# An antibody Fv against an oxalate-binding protein, swap by swap

We start with an antibody Fv that sits on its target, the oxalate-binding protein of a BD1-7 clade bacterium, mostly through its heavy-chain loops.

Starting design: VH: QVQLLESGGGLVQPGGSLRLSCAASGFYVIDSAMSWVRQAPGKGLEWVSGIDNIDDSTYYADSVKGRFTISRDNSKNTLYLQMNSLRAEDTAVYYCARISRYYGAVLNHSYWGQGTLVTVSS VL: QSVLTQPPSASGTPGQRVTISCSGSSSNSDGLIISWYQQLPGTAPKLLIYKNTKRQSGVPDRFSGSKSGTSASLAISGLQSEDEADYYCSAYDGSSPRFVFGGGTKLTVL

Target: MKKLNIYADSTEAINGTDNTQWSALFDHEPLANVARIRLQPGIVQDRHFHRNGADIFIIIEGQGRLIYGDVSTKTEALVEEKSLEVARGDVYFIDPFQMHALENTGKNDLVWLNIAPGDHADIDCVYMR

Computed backbone of the complex, before any changes:
Amino acid sequence: MKKLNIYADSTEAINGTDNTQWSALFDHEPLANVARIRLQPGIVQDRHFHRNGADIFIIIEGQGRLIYGDVSTKTEALVEEKSLEVARGDVYFIDPFQMHALENTGKNDLVWLNIAPGDHADIDCVYMR
Amino acid sequence: QVQLLESGGGLVQPGGSLRLSCAASGFYVIDSAMSWVRQAPGKGLEWVSGIDNIDDSTYYADSVKGRFTISRDNSKNTLYLQMNSLRAEDTAVYYCARISRYYGAVLNHSYWGQGTLVTVSS
Amino acid sequence: QSVLTQPPSASGTPGQRVTISCSGSSSNSDGLIISWYQQLPGTAPKLLIYKNTKRQSGVPDRFSGSKSGTSASLAISGLQSEDEADYYCSAYDGSSPRFVFGGGTKLTVL
Repeated sequence: MKKLNIYADSTEAINGTDNTQWSALFDHEPLANVARIRLQPGIVQDRHFHRNGADIFIIIEGQGRLIYGDVSTKTEALVEEKSLEVARGDVYFIDPFQMHALENTGKNDLVWLNIAPGDHADIDCVYMR
Repeated sequence: QVQLLESGGGLVQPGGSLRLSCAASGFYVIDSAMSWVRQAPGKGLEWVSGIDNIDDSTYYADSVKGRFTISRDNSKNTLYLQMNSLRAEDTAVYYCARISRYYGAVLNHSYWGQGTLVTVSS
Repeated sequence: QSVLTQPPSASGTPGQRVTISCSGSSSNSDGLIISWYQQLPGTAPKLLIYKNTKRQSGVPDRFSGSKSGTSASLAISGLQSEDEADYYCSAYDGSSPRFVFGGGTKLTVL
């Protein structure tokens, strides 16, 4: 049995090249990784998708916009880009071959949990070009 | 699963050129950031060059900038290092490595090839 | 540019605990994320520790990493003869951008 508090102080945060801040809460777990991600106002994630398995996003603080769209399984090109507003308490399931990125459109930090298969952090993470 | 295999090393005279290849399997080179890292005989590891997977930006250590070019052929799933104007101090084992990430964050190199020796000598 | 400094050598006897330091050259080194590699003679480097403290899969728990400010350490407890190798710390410096390796530490098991 493993326990953590998603609001506990963490000594490790890793900055993405897109200025996202990642705290790994559970790493290399048999079922899934759990990360807490923070975006400052005006920051947008790099657009990406995964070929296998789903992501679960849980918005725990702030508000923003989920950018998403279907990716062709044949060409791996984005078919169409859409967006929807997100706020605290929203939960999203992102399927394989669905491009996604969160944008902080608010005045405070946007914070969410990402629960995903372990390889979504690296080997199975495809950035849009 | 993930494998990297370097080739193209050998003996070359100062001022010469050589192209190294790194055949990848178990992942797609187009989807990964990649590095070349070298090690002179009896010396430490030195990062040489990298190529980004998002916008294809290329990066070089100051010691090789202007002389070396990193590139990839996605149809062959292969990384290259073109080395021009070679000098004696370029003598080293050259490793191909996949840059590992934690989502958007660049971390380290968890997958390495076996290396290929380049000797620059008259 | 960031520089990572390691002692050129370290030694211990079987069963001892040995630490290898990795010191950053600037105040920005405080924010670097350190990885540690083992290189056995004639082989490619192998990742041991990443994210300052996390063991890579398959690495024995007698290897541990720590970081405080601009200094990081690799500790090897219960030293064994097969631990005789070169050890490197490394980090990605996103401001440059580039990877940096420490100069390496040759560990001798006496």

Structures and outcomes alike are computer predictions of binding, with nothing measured. Numbering is sequential along each chain. Binder residues carry HC or LC, for heavy or light chain; unprefixed residues are the target's.

In CDR-H3, HC Y102 and HC Y103 lie against W22 and A121, HC R98 forms a salt bridge with D122, and HC L107 touches I14. From the other heavy loops, HC D31 pairs with R51 and HC D56 with R129. In CDR-L2, LC K51 rests on I14 and pairs with D27.

Each design is built on, and compared with, the best so far, which we call the template.

## Design 1: HC G104S + HC L107M + LC K51Y

With HC G104S + HC L107M + LC K51Y, the modelled interface deteriorates sharply. In the template, the glycine backbone hydrogen-bonds to T17 and Y127, the leucine and lysine touch I14, and the lysine pairs with D27. The variant cannot be placed reliably, so we cannot tell which swap matters. We keep the template.

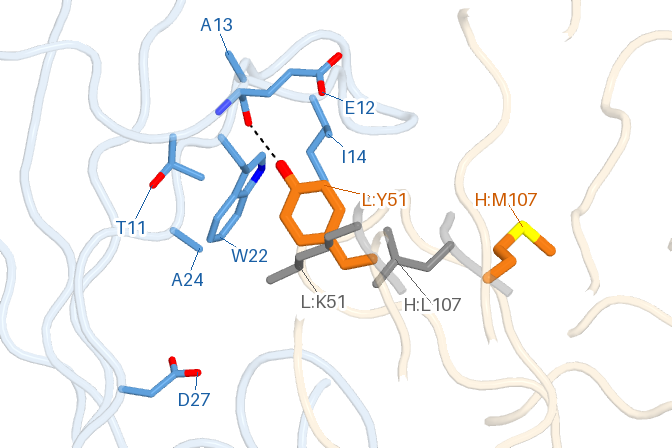
LC K51Y and HC L107M near I14, W22 and D27, with old side chains gray, new ones orange and target residues blue. These views use one predicted model apiece and draw its polar contacts as dashes; only those that persist from model to model count as bonds in the text.

## Design 2: HC D56R + HC G104S + HC V106L

With HC D56R + HC G104S + HC V106L, the modelled interface improves. The serine keeps backbone bonds to T17 and Y127, touches G16 and adds a hydrogen bond to D18, a natural partner for a small hydroxyl. The leucine makes no lasting contact, and in CDR-H2 the arginine replaces a salt bridge to R129 with a like charge. The serine looks the likeliest contributor, but nothing isolates it. All three swaps enter the template.

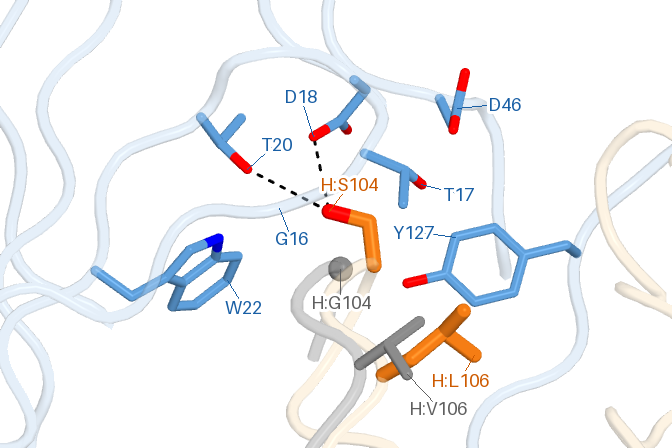
HC G104S and HC V106L near G16, T17, D18 and Y127.

## Design 3: HC Y103P

HC Y103P makes the modelled interface deteriorate severely. The template's tyrosine lies against W22, H120 and A121, hydrogen-bonds to N114, and uses its backbone to bond with A121 and Y127. Proline has neither an aromatic ring nor a backbone NH, which may be why no dependable pose emerges.

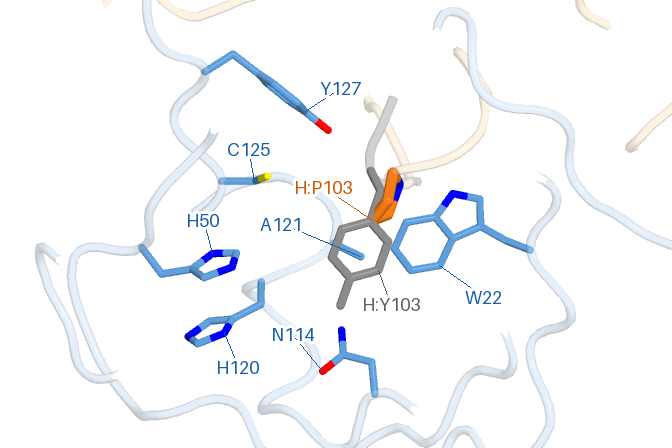
HC Y103P, laid onto the earlier pose, among W22, N114, H120 and A121.

## Design 4: HC Y102V + LC K51N

Next is HC Y102V + LC K51N, and the modelled interface deteriorates. Valine still reaches W22 and A121 and adds D122, but loses I14. Asparagine touches I14 but gives up the D27 salt bridge. Notice that neighbouring HC Y103 loses H120 and its bonds to N114 and A121, suggesting that the loop settles differently.

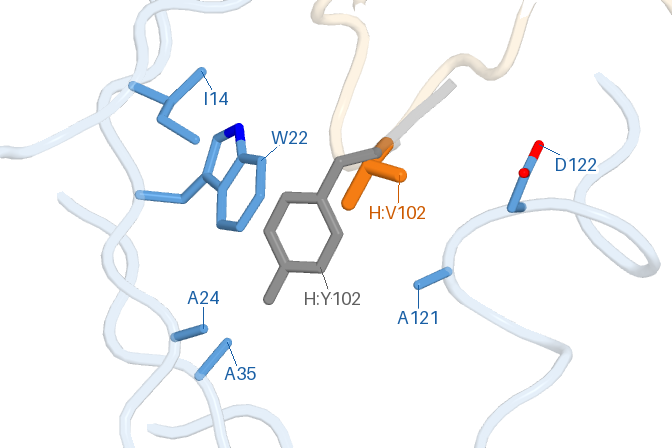
HC Y102V near I14, W22, A121 and D122.

## Design 5: LC G31S

LC G31S leaves the modelled interface essentially unchanged. Neither residue at this CDR-L1 position holds a contact with the target, so the added hydroxyl probably has little to do. The template keeps its glycine.

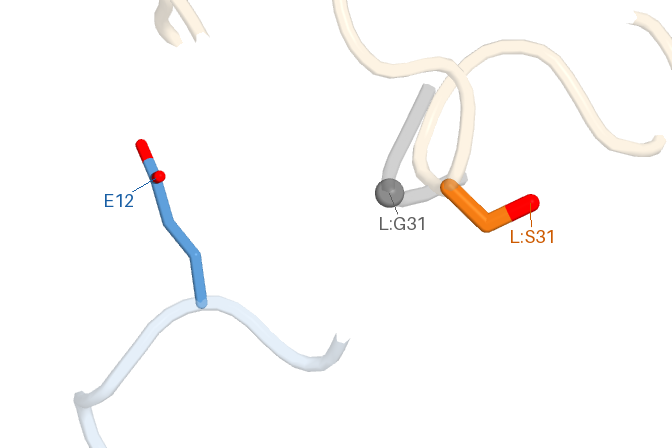
LC G31S near E12.

## Design 6: HC N108D

After HC N108D, the modelled interface improves. This CDR-H3 position has no stable target contact before or after, so contacts do not explain the gain. The negative charge might influence the loop's shape, but that is conjecture. We carry the swap forward.

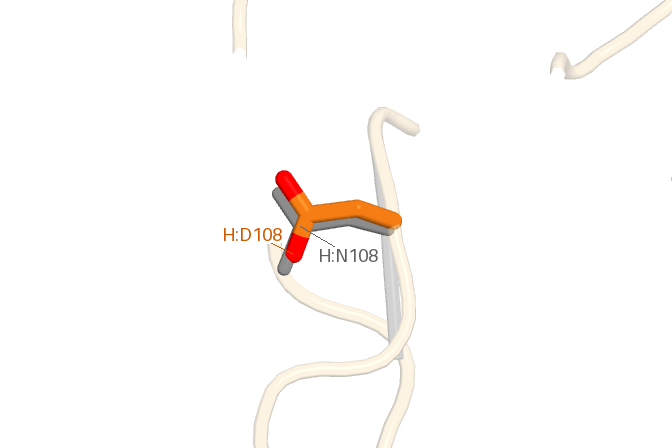
HC N108D, with no target residue close enough to draw.

## Design 7: HC S100R + HC Y102N + LC Y50F

Under HC S100R + HC Y102N + LC Y50F, the modelled interface deteriorates greatly. Arginine, like serine, only grazes D122. Asparagine keeps I14 but loses W22, A24 and A121, a nonpolar patch suited to a broad ring. In the light framework, phenylalanine lacks the tyrosine's hydroxyl, and both the hydrogen bond and the packing with H28 disappear. Either tyrosine's loss could be costly.

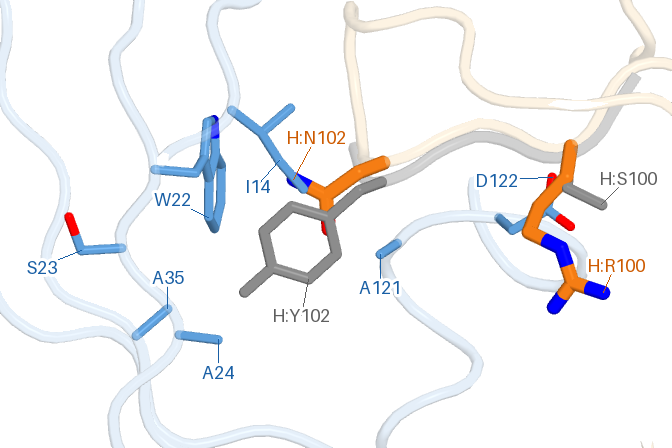
HC Y102N and HC S100R near I14, W22, A24 and D122.

## Design 8: HC R98S

We try HC R98S, and the modelled interface deteriorates steeply. Arginine at the base of CDR-H3 pairs with D122, which a short, neutral serine cannot do in the same way. That is a plausible cause, though the variant's placement is too uncertain to inspect.

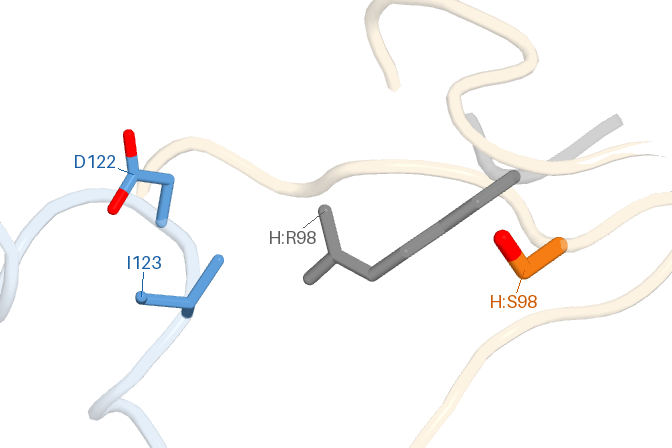
HC R98S near D122 and I123.

## Design 9: HC Y103A + HC S104L

HC Y103A + HC S104L causes the modelled interface to deteriorate badly. Alanine removes the ring from W22 and H120, while leucine puts nonpolar bulk where a hydroxyl bonds to D18. Without a trustworthy pose, both remain suspects.

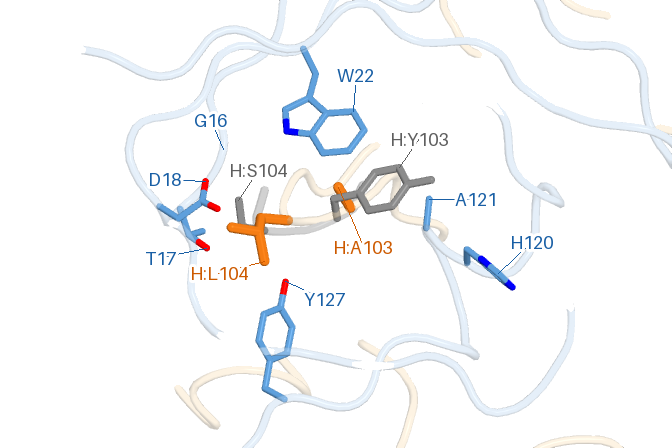
HC Y103A and HC S104L near D18, W22 and H120.

## Design 10: HC R98H + HC Y103I

With HC R98H + HC Y103I, the modelled interface deteriorates drastically. Histidine, shorter and mostly neutral, is probably a poorer partner for D122, and isoleucine offers no flat ring for W22 or hydroxyl for N114. We are reasoning from chemistry, since the new contacts cannot be determined.

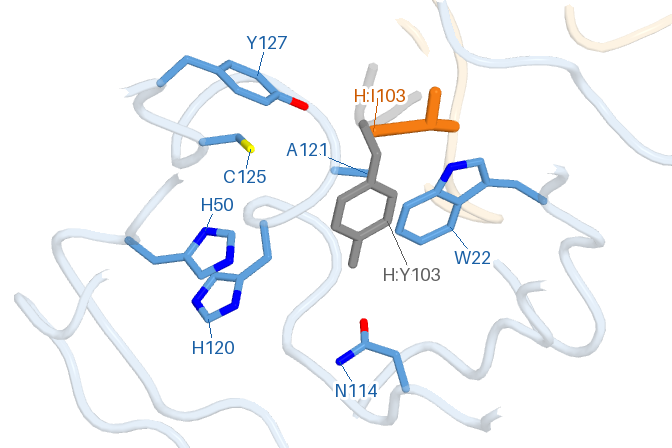
HC Y103I, laid onto the earlier pose, near W22, N114 and H120.

## Design 11: HC Y103G

On its own, HC Y103G makes the modelled interface deteriorate sharply. The backbone bond to A121 survives, but the packing against W22, H120 and A121 goes, along with the bonds to N114 and Y127. One backbone bond is apparently no substitute for filling this site.

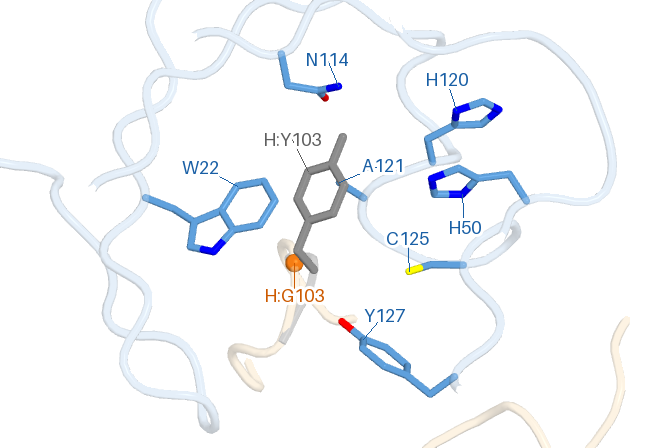
HC Y103G among W22, N114, A121 and Y127.

## Design 12: HC L107H

Following HC L107H, the modelled interface deteriorates greatly. Both side chains only brush I14, so direct contacts explain little. LC K51 does lose its salt bridge to D27, hinting that the polar ring disturbs its surroundings.

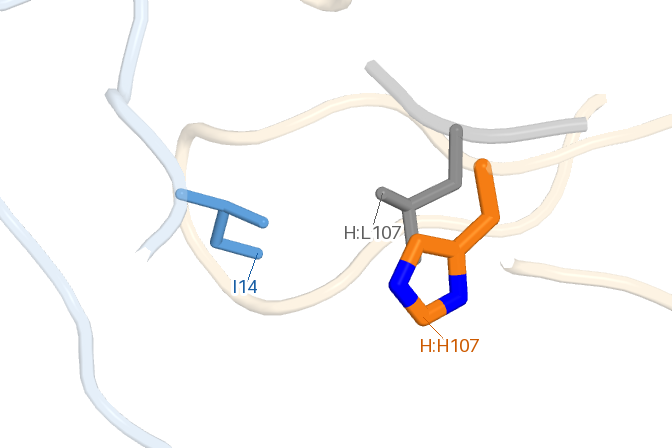
HC L107H beside I14.

## Design 13: HC Y102F + HC S104K

Now take HC Y102F + HC S104K: the modelled interface deteriorates severely. Phenylalanine retains I14, W22 and A121 but loses A24. Lysine reaches D46 for a new salt bridge, yet forfeits the hydrogen bonds to T17, D18 and Y127. Farther off, HC I30 and HC D31 let go of R129. The new charge pair does not seem to repay these losses.

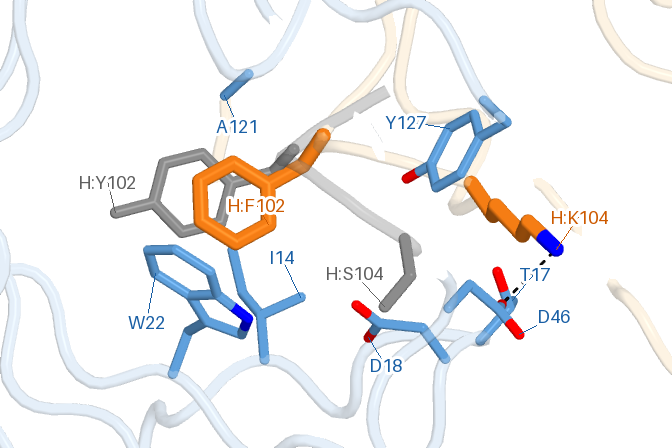
HC Y102F and HC S104K near W22, D18, D46 and Y127.

## Design 14: HC Y103G + HC S104G

When we make HC Y103G + HC S104G, the modelled interface deteriorates steeply. Both glycines merely skim the surface where tyrosine and serine pack and hydrogen-bond, and the LC K51 bridge to D27 goes too. Adjacent glycines probably leave the site empty and the loop loose.

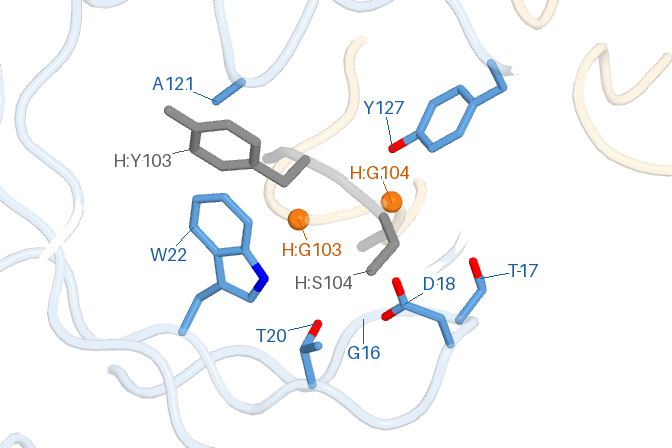
HC Y103G and HC S104G near T17, D18, W22 and Y127.

## Design 15: HC Y103A + LC G31A + LC Y50L

For HC Y103A + LC G31A + LC Y50L, the modelled interface deteriorates heavily. HC A103 keeps W22 and its backbone bonds but falls short of H120 and N114. LC A31 has no persistent contact, LC L50 loses H28, and LC K51 parts from D27. The cost may be spread over both chains.

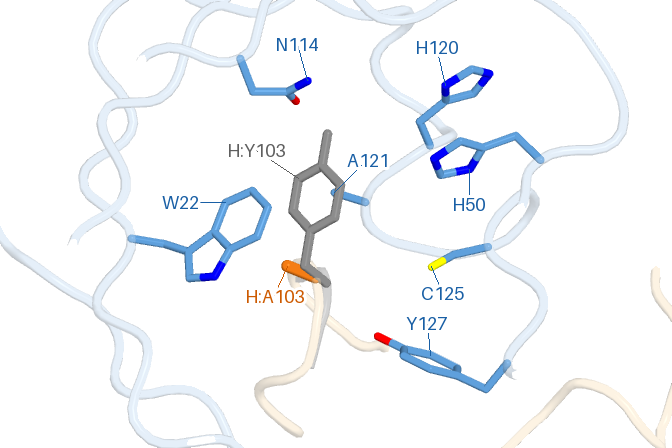
HC Y103A near W22, N114, H120 and A121.

## Design 16: HC L107M + LC K51Y

When we make HC L107M + LC K51Y, the modelled interface improves. Methionine, like leucine, only grazes I14. Tyrosine stays against I14 and trades the D27 salt bridge for a hydrogen bond to the N15 backbone, a good use of a ring tipped with a hydroxyl. Meanwhile, HC S100 gains a bond to D122 and LC K54 meets I14. Both swaps join the template and share the credit.

Recall that design 1 contains this pair and HC G104S too. The only differences are HC D56R + HC V106L + HC N108D, so the predicted effect depends on the background.

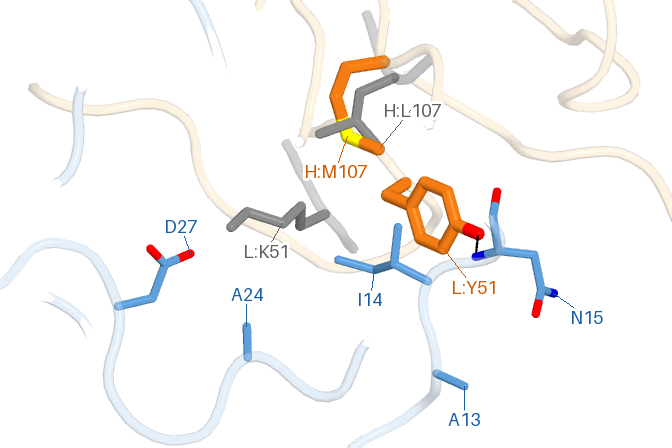
LC K51Y and HC L107M near I14, N15 and D27.

## Design 17: HC Y103Q + LC N52T

With HC Y103Q + LC N52T, the modelled interface deteriorates sharply. Glutamine preserves the backbone bonds and touches W22 and A121, but misses H120 and N114. In CDR-L2, threonine loses only a glancing contact with E12. The missing ring is the likelier cause, though the swaps are not separated.

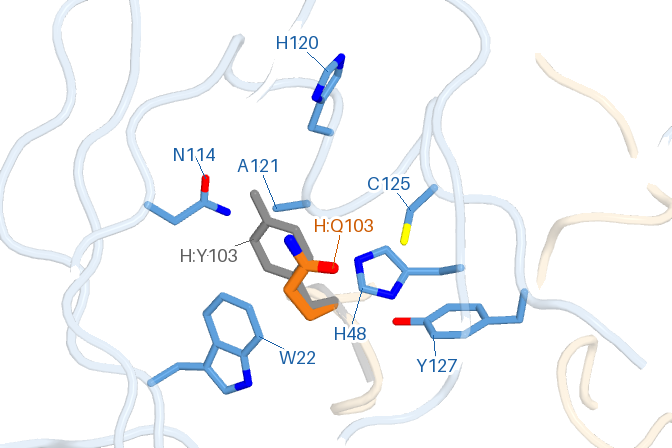
HC Y103Q near W22, N114, H120 and A121.

## The resulting design

The best overall is design 16, carrying HC D56R + HC G104S + HC V106L + HC L107M + HC N108D + LC K51Y. Its modelled interface is confidently predicted and greatly improved over the start.

Final sequence: VH: QVQLLESGGGLVQPGGSLRLSCAASGFYVIDSAMSWVRQAPGKGLEWVSGIDNIDRSTYYADSVKGRFTISRDNSKNTLYLQMNSLRAEDTAVYYCARISRYYSALMDHSYWGQGTLVTVSS VL: QSVLTQPPSASGTPGQRVTISCSGSSSNSDGLIISWYQQLPGTAPKLLIYYNTKRQSGVPDRFSGSKSGTSASLAISGLQSEDEADYYCSAYDGSSPRFVFGGGTKLTVL

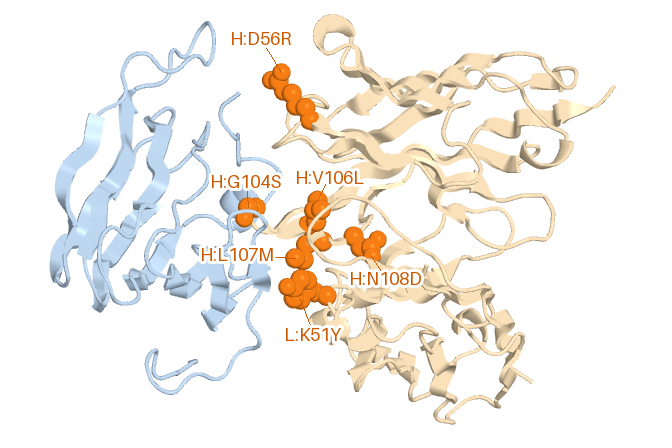
The whole final complex, with the target pale blue, the binder pale orange and side chains that differ from the start as orange spheres.

## What this target wants from a binder

The predictions favor an interface centred on CDR-H3. Tyrosine at HC 103 fills the site around W22, H120 and A121 and bonds to N114, and every design replacing it fares far worse. Arginine at HC 98 supplies a long, positive partner for D122.

On the less direct evidence of combined swaps, they also favor tyrosine at HC 102 across I14, W22 and A24, a small hydroxyl at HC 104 beside D18, and tyrosines at LC 50 and LC 51 facing H28 and I14, the latter together with methionine at HC 107. Aspartate at HC 108 helps for reasons the contacts do not reveal.

They argue against shrinking the central aromatics, shortening HC R98 or putting histidine at HC 107, and probably against bulk at HC 104. Finally, a new salt bridge is no guarantee of better predicted binding, and swaps that fare poorly on one template can deserve another try on the next.